The surface covered by this binder was a stretch of beta strands and their connecting loops on an RHS repeat domain-containing protein from Pseudomonas. It presented tyrosines, phenylalanines and leucines, interspersed with charged side chains. Across it lay a 70-residue minibinder made of two helices. Nothing here rests on a binding measurement: every structure and every effect was predicted.

The target sequence was: MWGSWSAYDVAGQLTRYIDPAQKTLQFRYDPSGRLVERTDAMGYSVKFRYDAYGRLLQLTNENDESYRFGWDELDRLVAQKDLDGSGRLYAYNMLDEVVRLTHVPSPDEQPPLSDNAPPTRTAAIRHDFERDAIGRLVSKRTEDGTL

The binder started as: MSRKERAIERLQQAINNAPIKLERADRLVDELEREGDPDYDELAALMAQKIWDEFQDALQEAMREIREAQ

Co-folded model of the target and the binder:
């Protein structure tokens, strides 16, 4: 029968919890009450950032590496930037089915500027999807993006 | 385990699971791309959307349960 301990802020939100094994968790919130940070017993944190509508804009892992997100007005994911800085862009039809995916290369893959010629750039890769009336994929077309 | 302790456990699970699911989804997409799977792009979008919808729902539910356990 081991005890635990809890602490709360003035809004009644849990800010610290010590479990029966004496491991401490810490929690931080934004002014709207959304969780923005959880710190584990080792002192490592996961962090969250939100837009004004509460949609996740950024998730930062325990290694201080971040995913970033973009959302449309229908709460659909339209952009994700991965930990290596590469990204994916999504477009949807009116049935919430993906009709375009664009891969954007990591910034670290960008060539340096050169003195005498336009830089060679890693191109984005775009996929377009065509679907039948019940949503089954009937074709996929892949096009290189030119920067 | 008390009602509050269960709610805190669910909050912790929601927080811990999202980065893990993202890492697994990224690895799966990379493997399917290397294998030439024609649907890997669509799967990536669907998995990412599902992971974040589930995360936001789980956070909101756990926070509600913590407040109600007071």
């Amino acid at each position: 029968m081991w005890g635990s301990w809890s602490a709360y802020d003035v809004a009644g939100q849990l800010t610290r919890y010590i479990d029966p094994a004496q491991k401490t968790l810490q929690f931080r919130y934004d002014p709207s009450g959304r969780l923005v940070e959880r710190t584990d017993a080792m002192g490592y944190s996961v962090k969250f950032r939100y837009d004004a509508y509460g949609r996740l804009l950024q998730l930062t892992n325990e290694n201080d590496e971040s995913y970033r997100f973009g959302w449309d007005e229908l709460d659909r994911l339209v952009a994700q930037k991965d930990l290596d800085g590469s990204g994916r862009l999504y477009a949807y039809n009116m049935l919430d089915e993906v009709v375009r995916l664009t891969h954007v290369p990591s910034p670290d893959e960008q060539p340096p500027l050169s003195d005498n010629a336009p830089p060679t750039r890693t191109a984005a890769i775009r996929h377009d999807f065509e679907r039948d009336a019940i949503g089954r994929l009937v074709s996929k077309r892949t096009e290189d993006g030119t920067l | 385990m008390s009602r509050k302790e269960r709610a805190i456990e669910r909050l912790q699970q929601a927080i811990n699971n999202a980065p893990i699911k993202l890492e697994r989804a990224d690895r799966l997409v990379d493997e399917l791309e290397r294998e030439g799977d024609p649907d890997y792009d669509e799967l990536a979008a669907l998995m990412a959307q599902k992971i974040w919808d589930e995360f936001q729902d789980a956070l909101q539910e756990a926070m509600r349960e913590i407040r109600e356990a007071q």

A script chose the replacements, and each variant was built from and compared with the best design so far, which I'll call the incumbent.

## Variant 1: positions 8, 44 and 55

Introduced together into the binder, glutamine in place of Ile8, valine in place of Ala44 and tryptophan in place of Phe55 severely impaired predicted binding. No reliable pose emerged. Ile8 had rested on the target's Leu14 and Tyr17, and Phe55 on its Phe48 and Leu56. Added polarity or bulk may have spoiled these hydrophobic fits, but the replacements could not be judged separately.

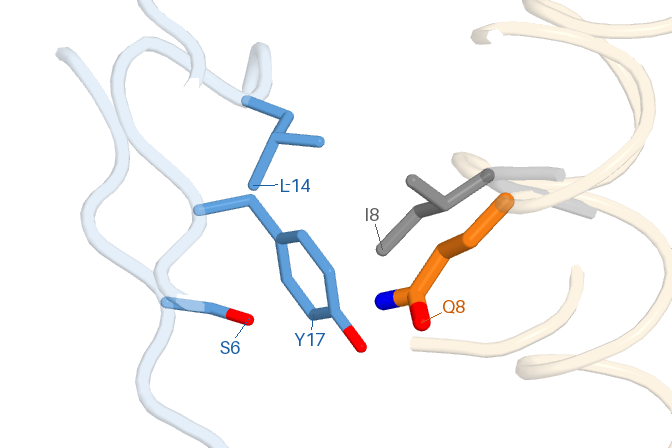
Glutamine in place of Ile8, laid onto the earlier pose near the target's Ser6, Leu14 and Tyr17, with the old side chain gray, the new one orange and target residues blue. Here and below, any dashes link polar atoms that lie close in one sampled model; the text counts only contacts that most of the models share.

## Variant 2: positions 4, 11 and 59

The variant with glutamine in place of Lys4, lysine in place of Leu11 and alanine in place of Leu59 showed greatly reduced predicted binding. Again the pose was uncertain. Lys4 had hydrogen-bonded to the target's Tyr8, and Leu11 had lain against its Phe27. Burying a charge there could be costly, though that was only one possible cause.

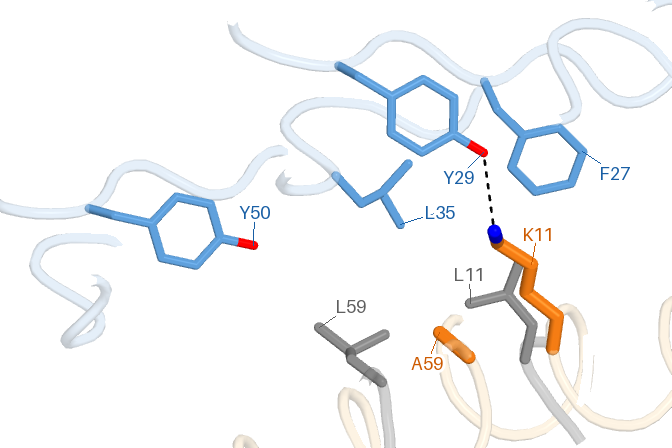
Lysine in place of Leu11 and alanine in place of Leu59, with the target's Phe27, Tyr29, Leu35 and Tyr50.

## Variant 3: position 11

With alanine in place of Leu11, binding held about steady in the model. The contact with the target's Phe27 disappeared, while the binder's Leu59 settled against target Leu35. Leucine was apparently dispensable here, and the starting design remained the incumbent.

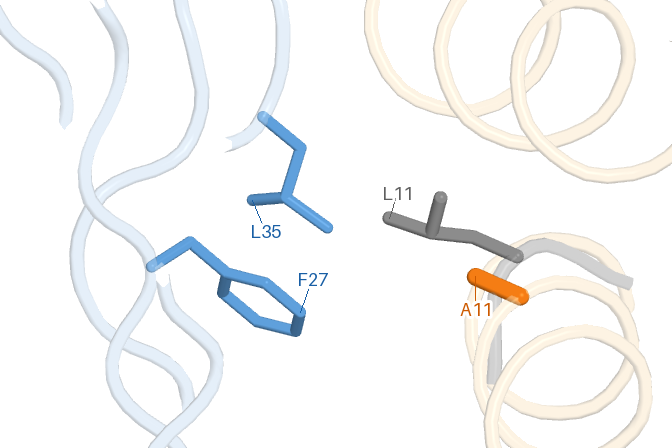
Alanine in place of Leu11, beside the target's Phe27 and Leu35.

## Variant 4: position 41

Threonine in place of Asp41 had little effect on predicted binding. It still touched the target's Leu101 and Phe129, but gave up the hydrogen bond to His127 and the salt bridge to Lys140. New contacts from the binder's Val29 and Asp30 to target Arg88 may have compensated. The replacement was not kept.

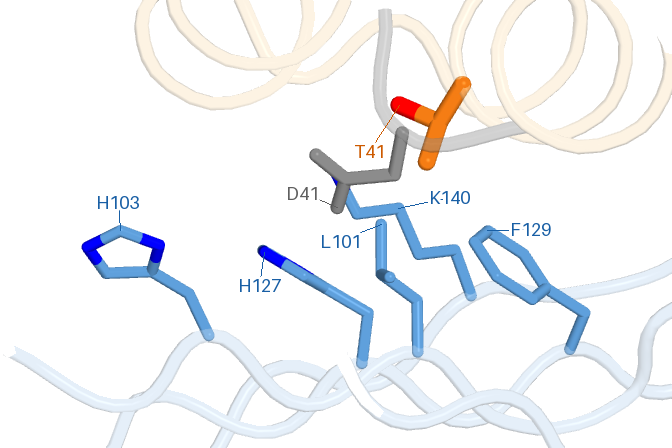
Threonine in place of Asp41, among the target's Leu101, His127, Phe129 and Lys140.

## Variant 5: position 26

The variant with lysine in place of Asp26 showed improved predicted binding and became the incumbent. The aspartate had paired with the target's Arg88, but sat close to the like charge of its Asp82. Lysine lay against Asp82, formed a salt bridge with target Asp84 and hydrogen-bonded to target Ser86. Arg88, meanwhile, found partners in the binder's Val29, Asp30 and Glu33. Reversing the charge probably relieved a repulsion while letting neighboring acids serve the arginine.

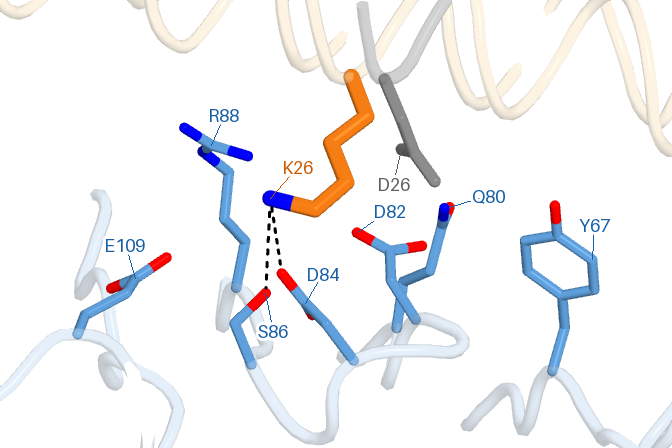
Lysine in place of Asp26, with the target's Asp82, Asp84, Ser86 and Arg88.

## Variant 6: position 40

With methionine in place of Tyr40, modelled binding stayed much the same. The ring's contact with the target's His127 went, and methionine found no lasting partner. Gains elsewhere, including binder Leu46 against target Val98, may have balanced the loss. The incumbent stood.

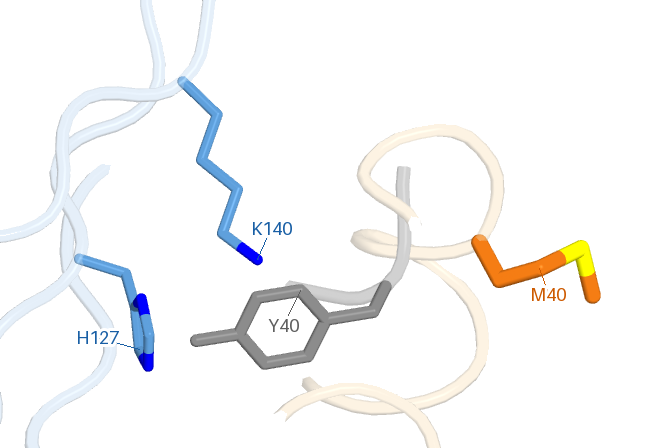
Methionine in place of Tyr40, near the target's His127 and Lys140.

## Variant 7: position 42

Tyrosine in place of Glu42 impaired predicted binding. The ring lay against the target's Phe129 and Arg131 and hydrogen-bonded to the latter, but the glutamate's salt bridge to Arg131 was gone. So were the links from the binder's Val29, Asp30 and Glu33 to target Arg88. The added packing seemed a poor exchange for those charge pairs.

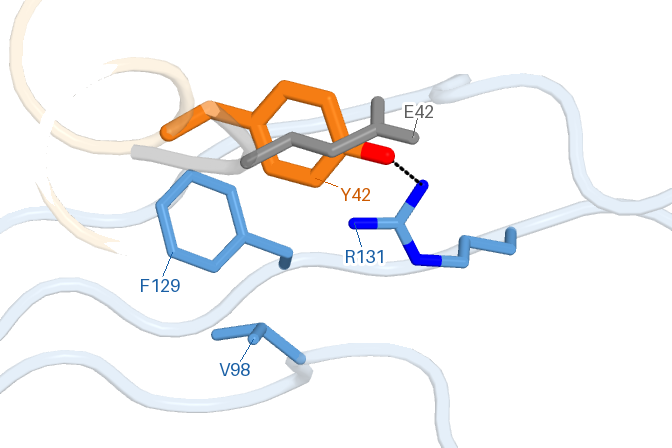
Tyrosine in place of Glu42, with the target's Val98, Phe129 and Arg131.

## Variant 8: positions 19, 23 and 40

The variant with alanine in place of Pro19, proline in place of Glu23 and phenylalanine in place of Tyr40 showed reduced predicted binding. Phenylalanine preserved the contact with the target's His127. Alanine, however, lost both the packing on target Leu59 and the backbone hydrogen bond to target Tyr67. The new proline might also have strained the first helix, so the cause stayed open.

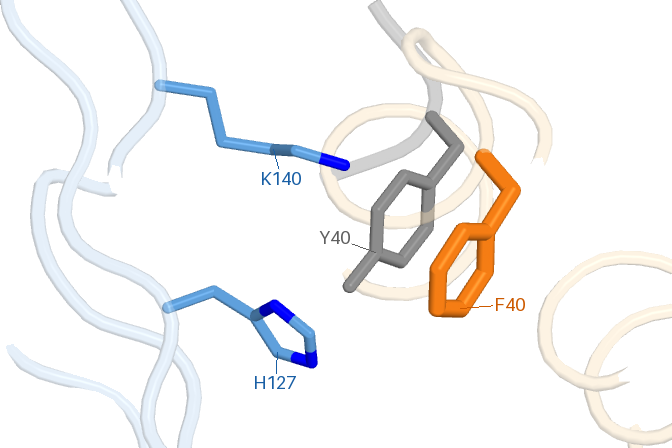
Phenylalanine in place of Tyr40, near the target's His127 and Lys140.

## Variant 9: position 66

With proline in place of Ile66, binding dropped in the model. The contact with the target's Leu14 vanished, the pose shifted, and the binder's Glu33 lost its salt bridge to target Arg88. Proline lacks the backbone hydrogen a helix needs, so it may have disturbed the helix end as well as removing a hydrophobic contact.

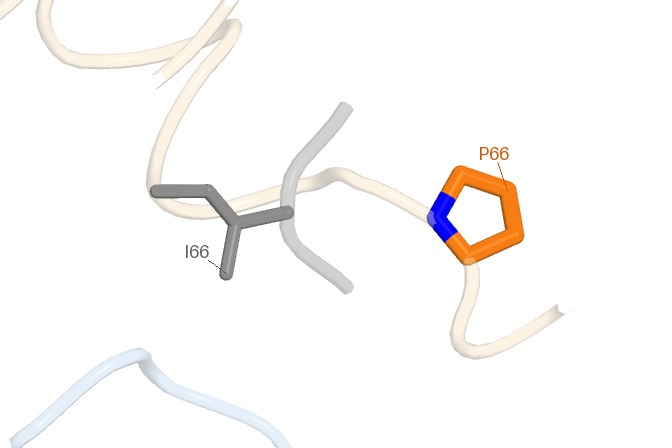
Proline in place of Ile66, with the old binder laid onto the new pose and no target residue near enough to draw.

## Variant 10: position 8

Valine in place of Ile8 improved predicted binding and was carried forward. Shorter by one carbon, it kept the target's Tyr17 but no longer reached its Leu14. Elsewhere, binder Ala44 met target Tyr90 and binder Leu59 met target Leu35. Perhaps the smaller side chain let the helices seat better; the local contacts alone did not explain the gain.

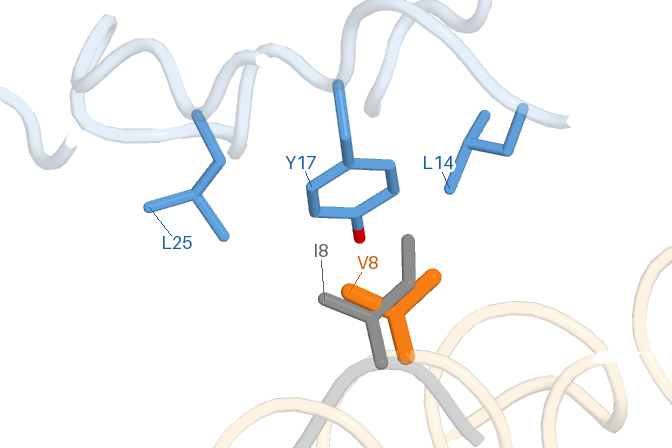
Valine in place of Ile8, with the target's Leu14, Tyr17 and Leu25.

## Variant 11: positions 12, 26 and 41

The variant with asparagine in place of Gln12, proline in place of Lys26 and valine in place of Asp41 showed sharply reduced predicted binding. Asparagine kept the hydrogen bond to the target's Arg38, and valine still touched its Phe129. Proline lost the lysine's bonds to target Asp84 and Ser86, while the binder's Glu33 let go of target Arg88 and His103. Much of that polar network had come apart, though this variant could not single out a cause.

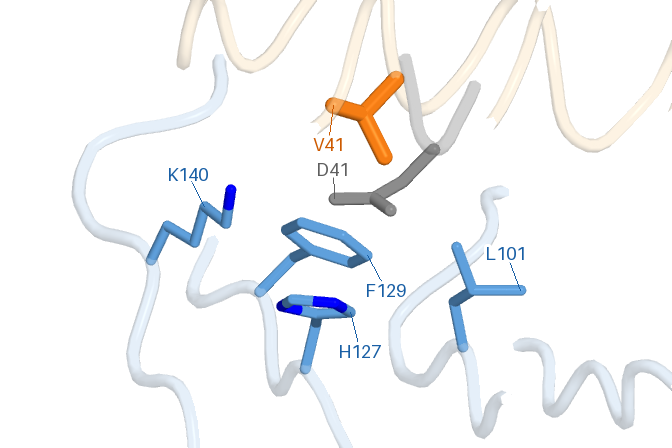
Valine in place of Asp41, among the target's Leu101, His127, Phe129 and Lys140.

## Variant 12: position 41

With valine alone in place of Asp41, modelled binding fell steeply, so this replacement could have accounted for the previous result. Valine touched the target's Leu101 and Phe129 just as aspartate had. However, binder Tyr40 came away from target Leu101 and His127, and binder Ala44 from target Tyr90. Since similarly shaped threonine had been tolerated in an earlier background, polarity may have mattered, but the contacts did not explain so large a fall.

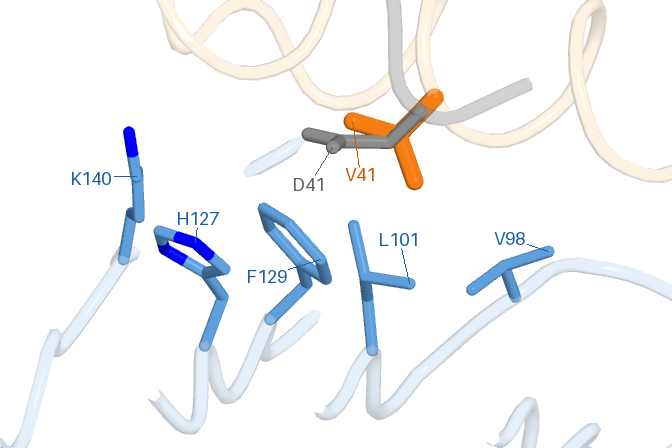
Valine in place of Asp41, with the target's Val98, Leu101, His127, Phe129 and Lys140.

## Variant 13: positions 5, 29 and 33

Together, aspartate in place of Glu5, alanine in place of Val29 and aspartate in place of Glu33 impaired predicted binding. Asp5 gained hydrogen bonds to the target's Ser4 and Tyr17. But Ala29 only grazed target Arg88, and Asp33 lost target Arg88 and His103, keeping just a hydrogen bond to His127. The shorter side chains plausibly lacked the reach this patch required.

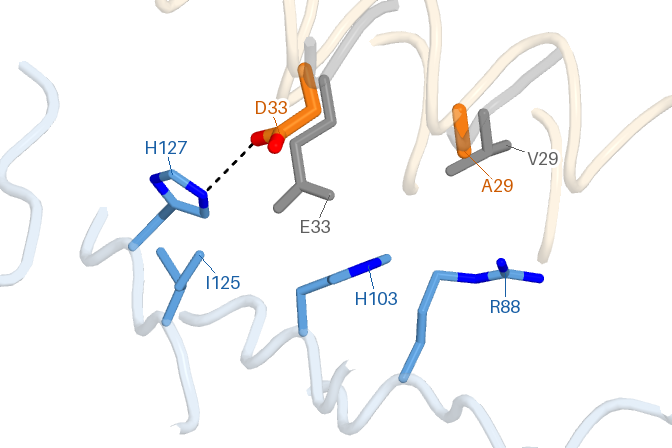
Aspartate in place of Glu33 and alanine in place of Val29, facing the target's Arg88, His103 and His127.

## Variant 14: positions 18, 19 and 39

The variant with leucine in place of Ala18, leucine in place of Pro19 and valine in place of Asp39 showed essentially unchanged predicted binding. Both leucines lay against the target's Leu59, while position 39 remained out of steady contact. Hydrogen bonds to target Tyr67 and Arg38 were lost, perhaps cancelling the extra packing. None of these replacements was kept.

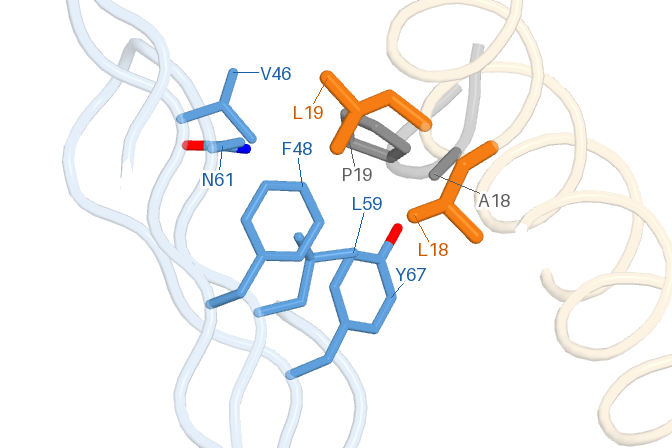
Leucines in place of Pro19 and Ala18, near the target's Phe48, Leu59, Asn61 and Tyr67.

## Variant 15: positions 38, 42 and 52

With glycine in place of Pro38, aspartate in place of Glu42 and isoleucine in place of Trp52, binding rose in the model, and all three entered the incumbent. Glycine merely brushed the target, and aspartate preserved the salt bridge to its Arg131. Tryptophan had touched the target's Tyr50, Arg55, Leu56 and Trp71; isoleucine nestled among Leu56, Phe69 and Trp71, and the binder's Phe55 gained contact with Leu56. A compact side chain may have fitted this patch better, but the credit belonged to the set.

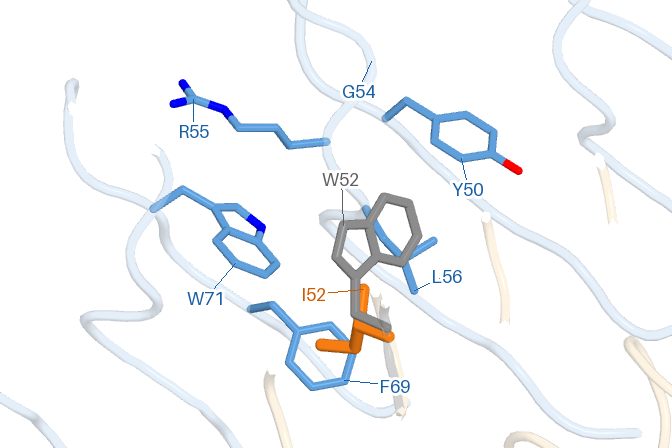
Isoleucine in place of Trp52, with the target's Tyr50, Arg55, Leu56, Phe69 and Trp71.

## Variant 16: positions 22, 26 and 33

Arginines in place of Leu22, Lys26 and Glu33 severely impaired predicted binding, leaving no dependable pose. Leu22 had rested on the target's Tyr67 and Phe69, and Glu33 had paired with its Arg88. A charge on that aromatic patch, or repulsion from Arg88, could have been responsible. Arginine at 26 preserved the charge there, but was never tested alone.

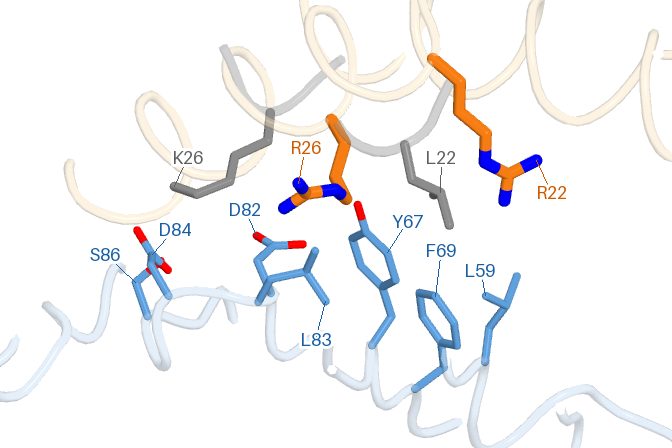
Arginines in place of Lys26 and Leu22, laid onto the earlier pose near the target's Tyr67, Phe69, Asp82 and Asp84.

## Variant 17: position 56

The variant with aspartate in place of Gln56 showed about the same predicted binding and was not retained. It lost the hydrogen bond to the backbone of the target's Gly54, which suggested that this bond contributed little.

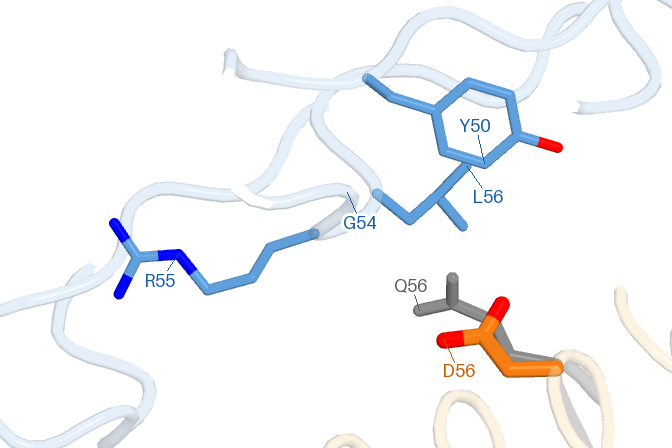
Aspartate in place of Gln56, near the target's Tyr50, Gly54, Arg55 and Leu56.

## Variant 18: positions 8, 16 and 19

With glycine in place of Val8, threonine in place of Asn16 and alanine in place of Pro19, modelled binding dropped sharply, and no trustworthy pose remained. The original residues had engaged the target's Tyr17, Arg38, and Leu59 and Tyr67, respectively. Weakening several footholds along one helix may have been too much, especially with glycine loosening the helix itself.

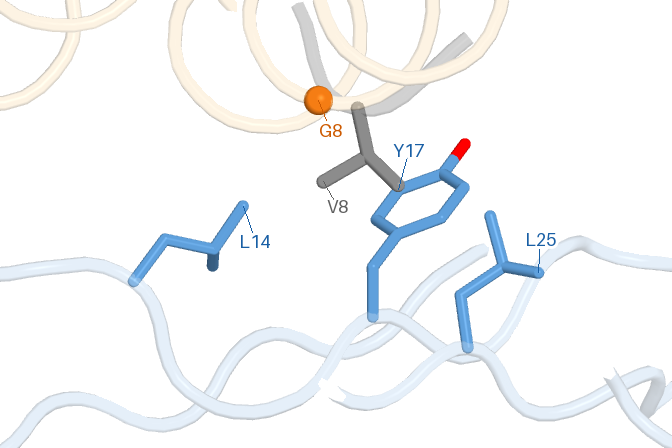
Glycine in place of Val8, with the target's Leu14, Tyr17 and Leu25.

## What the predictions favored

The best design overall was variant 15, which carried Val8, Lys26, Gly38, Asp42 and Ile52. It was predicted to bind far better than the start, with a confidently modelled interface.

Its sequence was: MSRKERAVERLQQAINNAPIKLERAKRLVDELEREGDGDYDDLAALMAQKIIDEFQDALQEAMREIREAQ

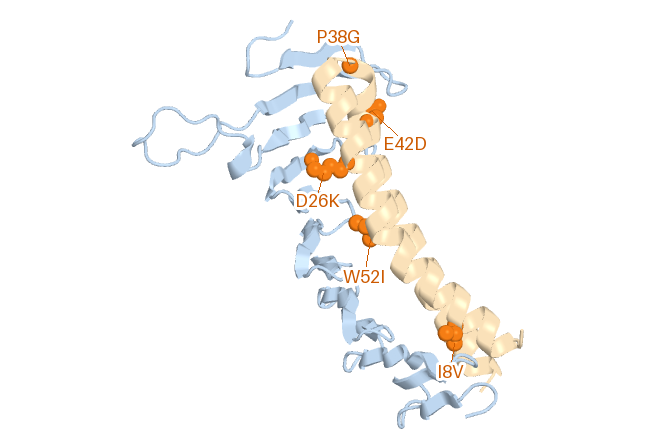
The whole final complex, with the target pale blue, the binder pale orange and side chains that differ from the start as orange spheres.

So what did this target want? The predictions favored hydrophobic side chains of moderate size along the strands: binder Val8 on target Tyr17, and binder Ile52 among target Leu56, Phe69 and Trp71, although the isoleucine was never tested alone. The binder's Ile15, Leu22, Phe55 and Ile66 supplied further packing, and its Gln12 and Asn16 hydrogen-bonded to target Arg38. Binder positions 11, 40 and 56 were more forgiving.

They also favored charges matched to the local surface. That meant lysine at binder position 26, facing target Asp82 and Asp84; acids at 30 and 33 for target Arg88, with glutamate's reach seemingly useful at 33; and an acid at 42 for target Arg131. Position 41, near target Lys140, appeared best left polar.

The clearest things to avoid were valine at binder position 41, tyrosine at 42 and proline at 66. Evidence from combined replacements also argued, less firmly, against new prolines within the first helix, glycine or glutamine at 8, and charges facing the target's aromatic patches.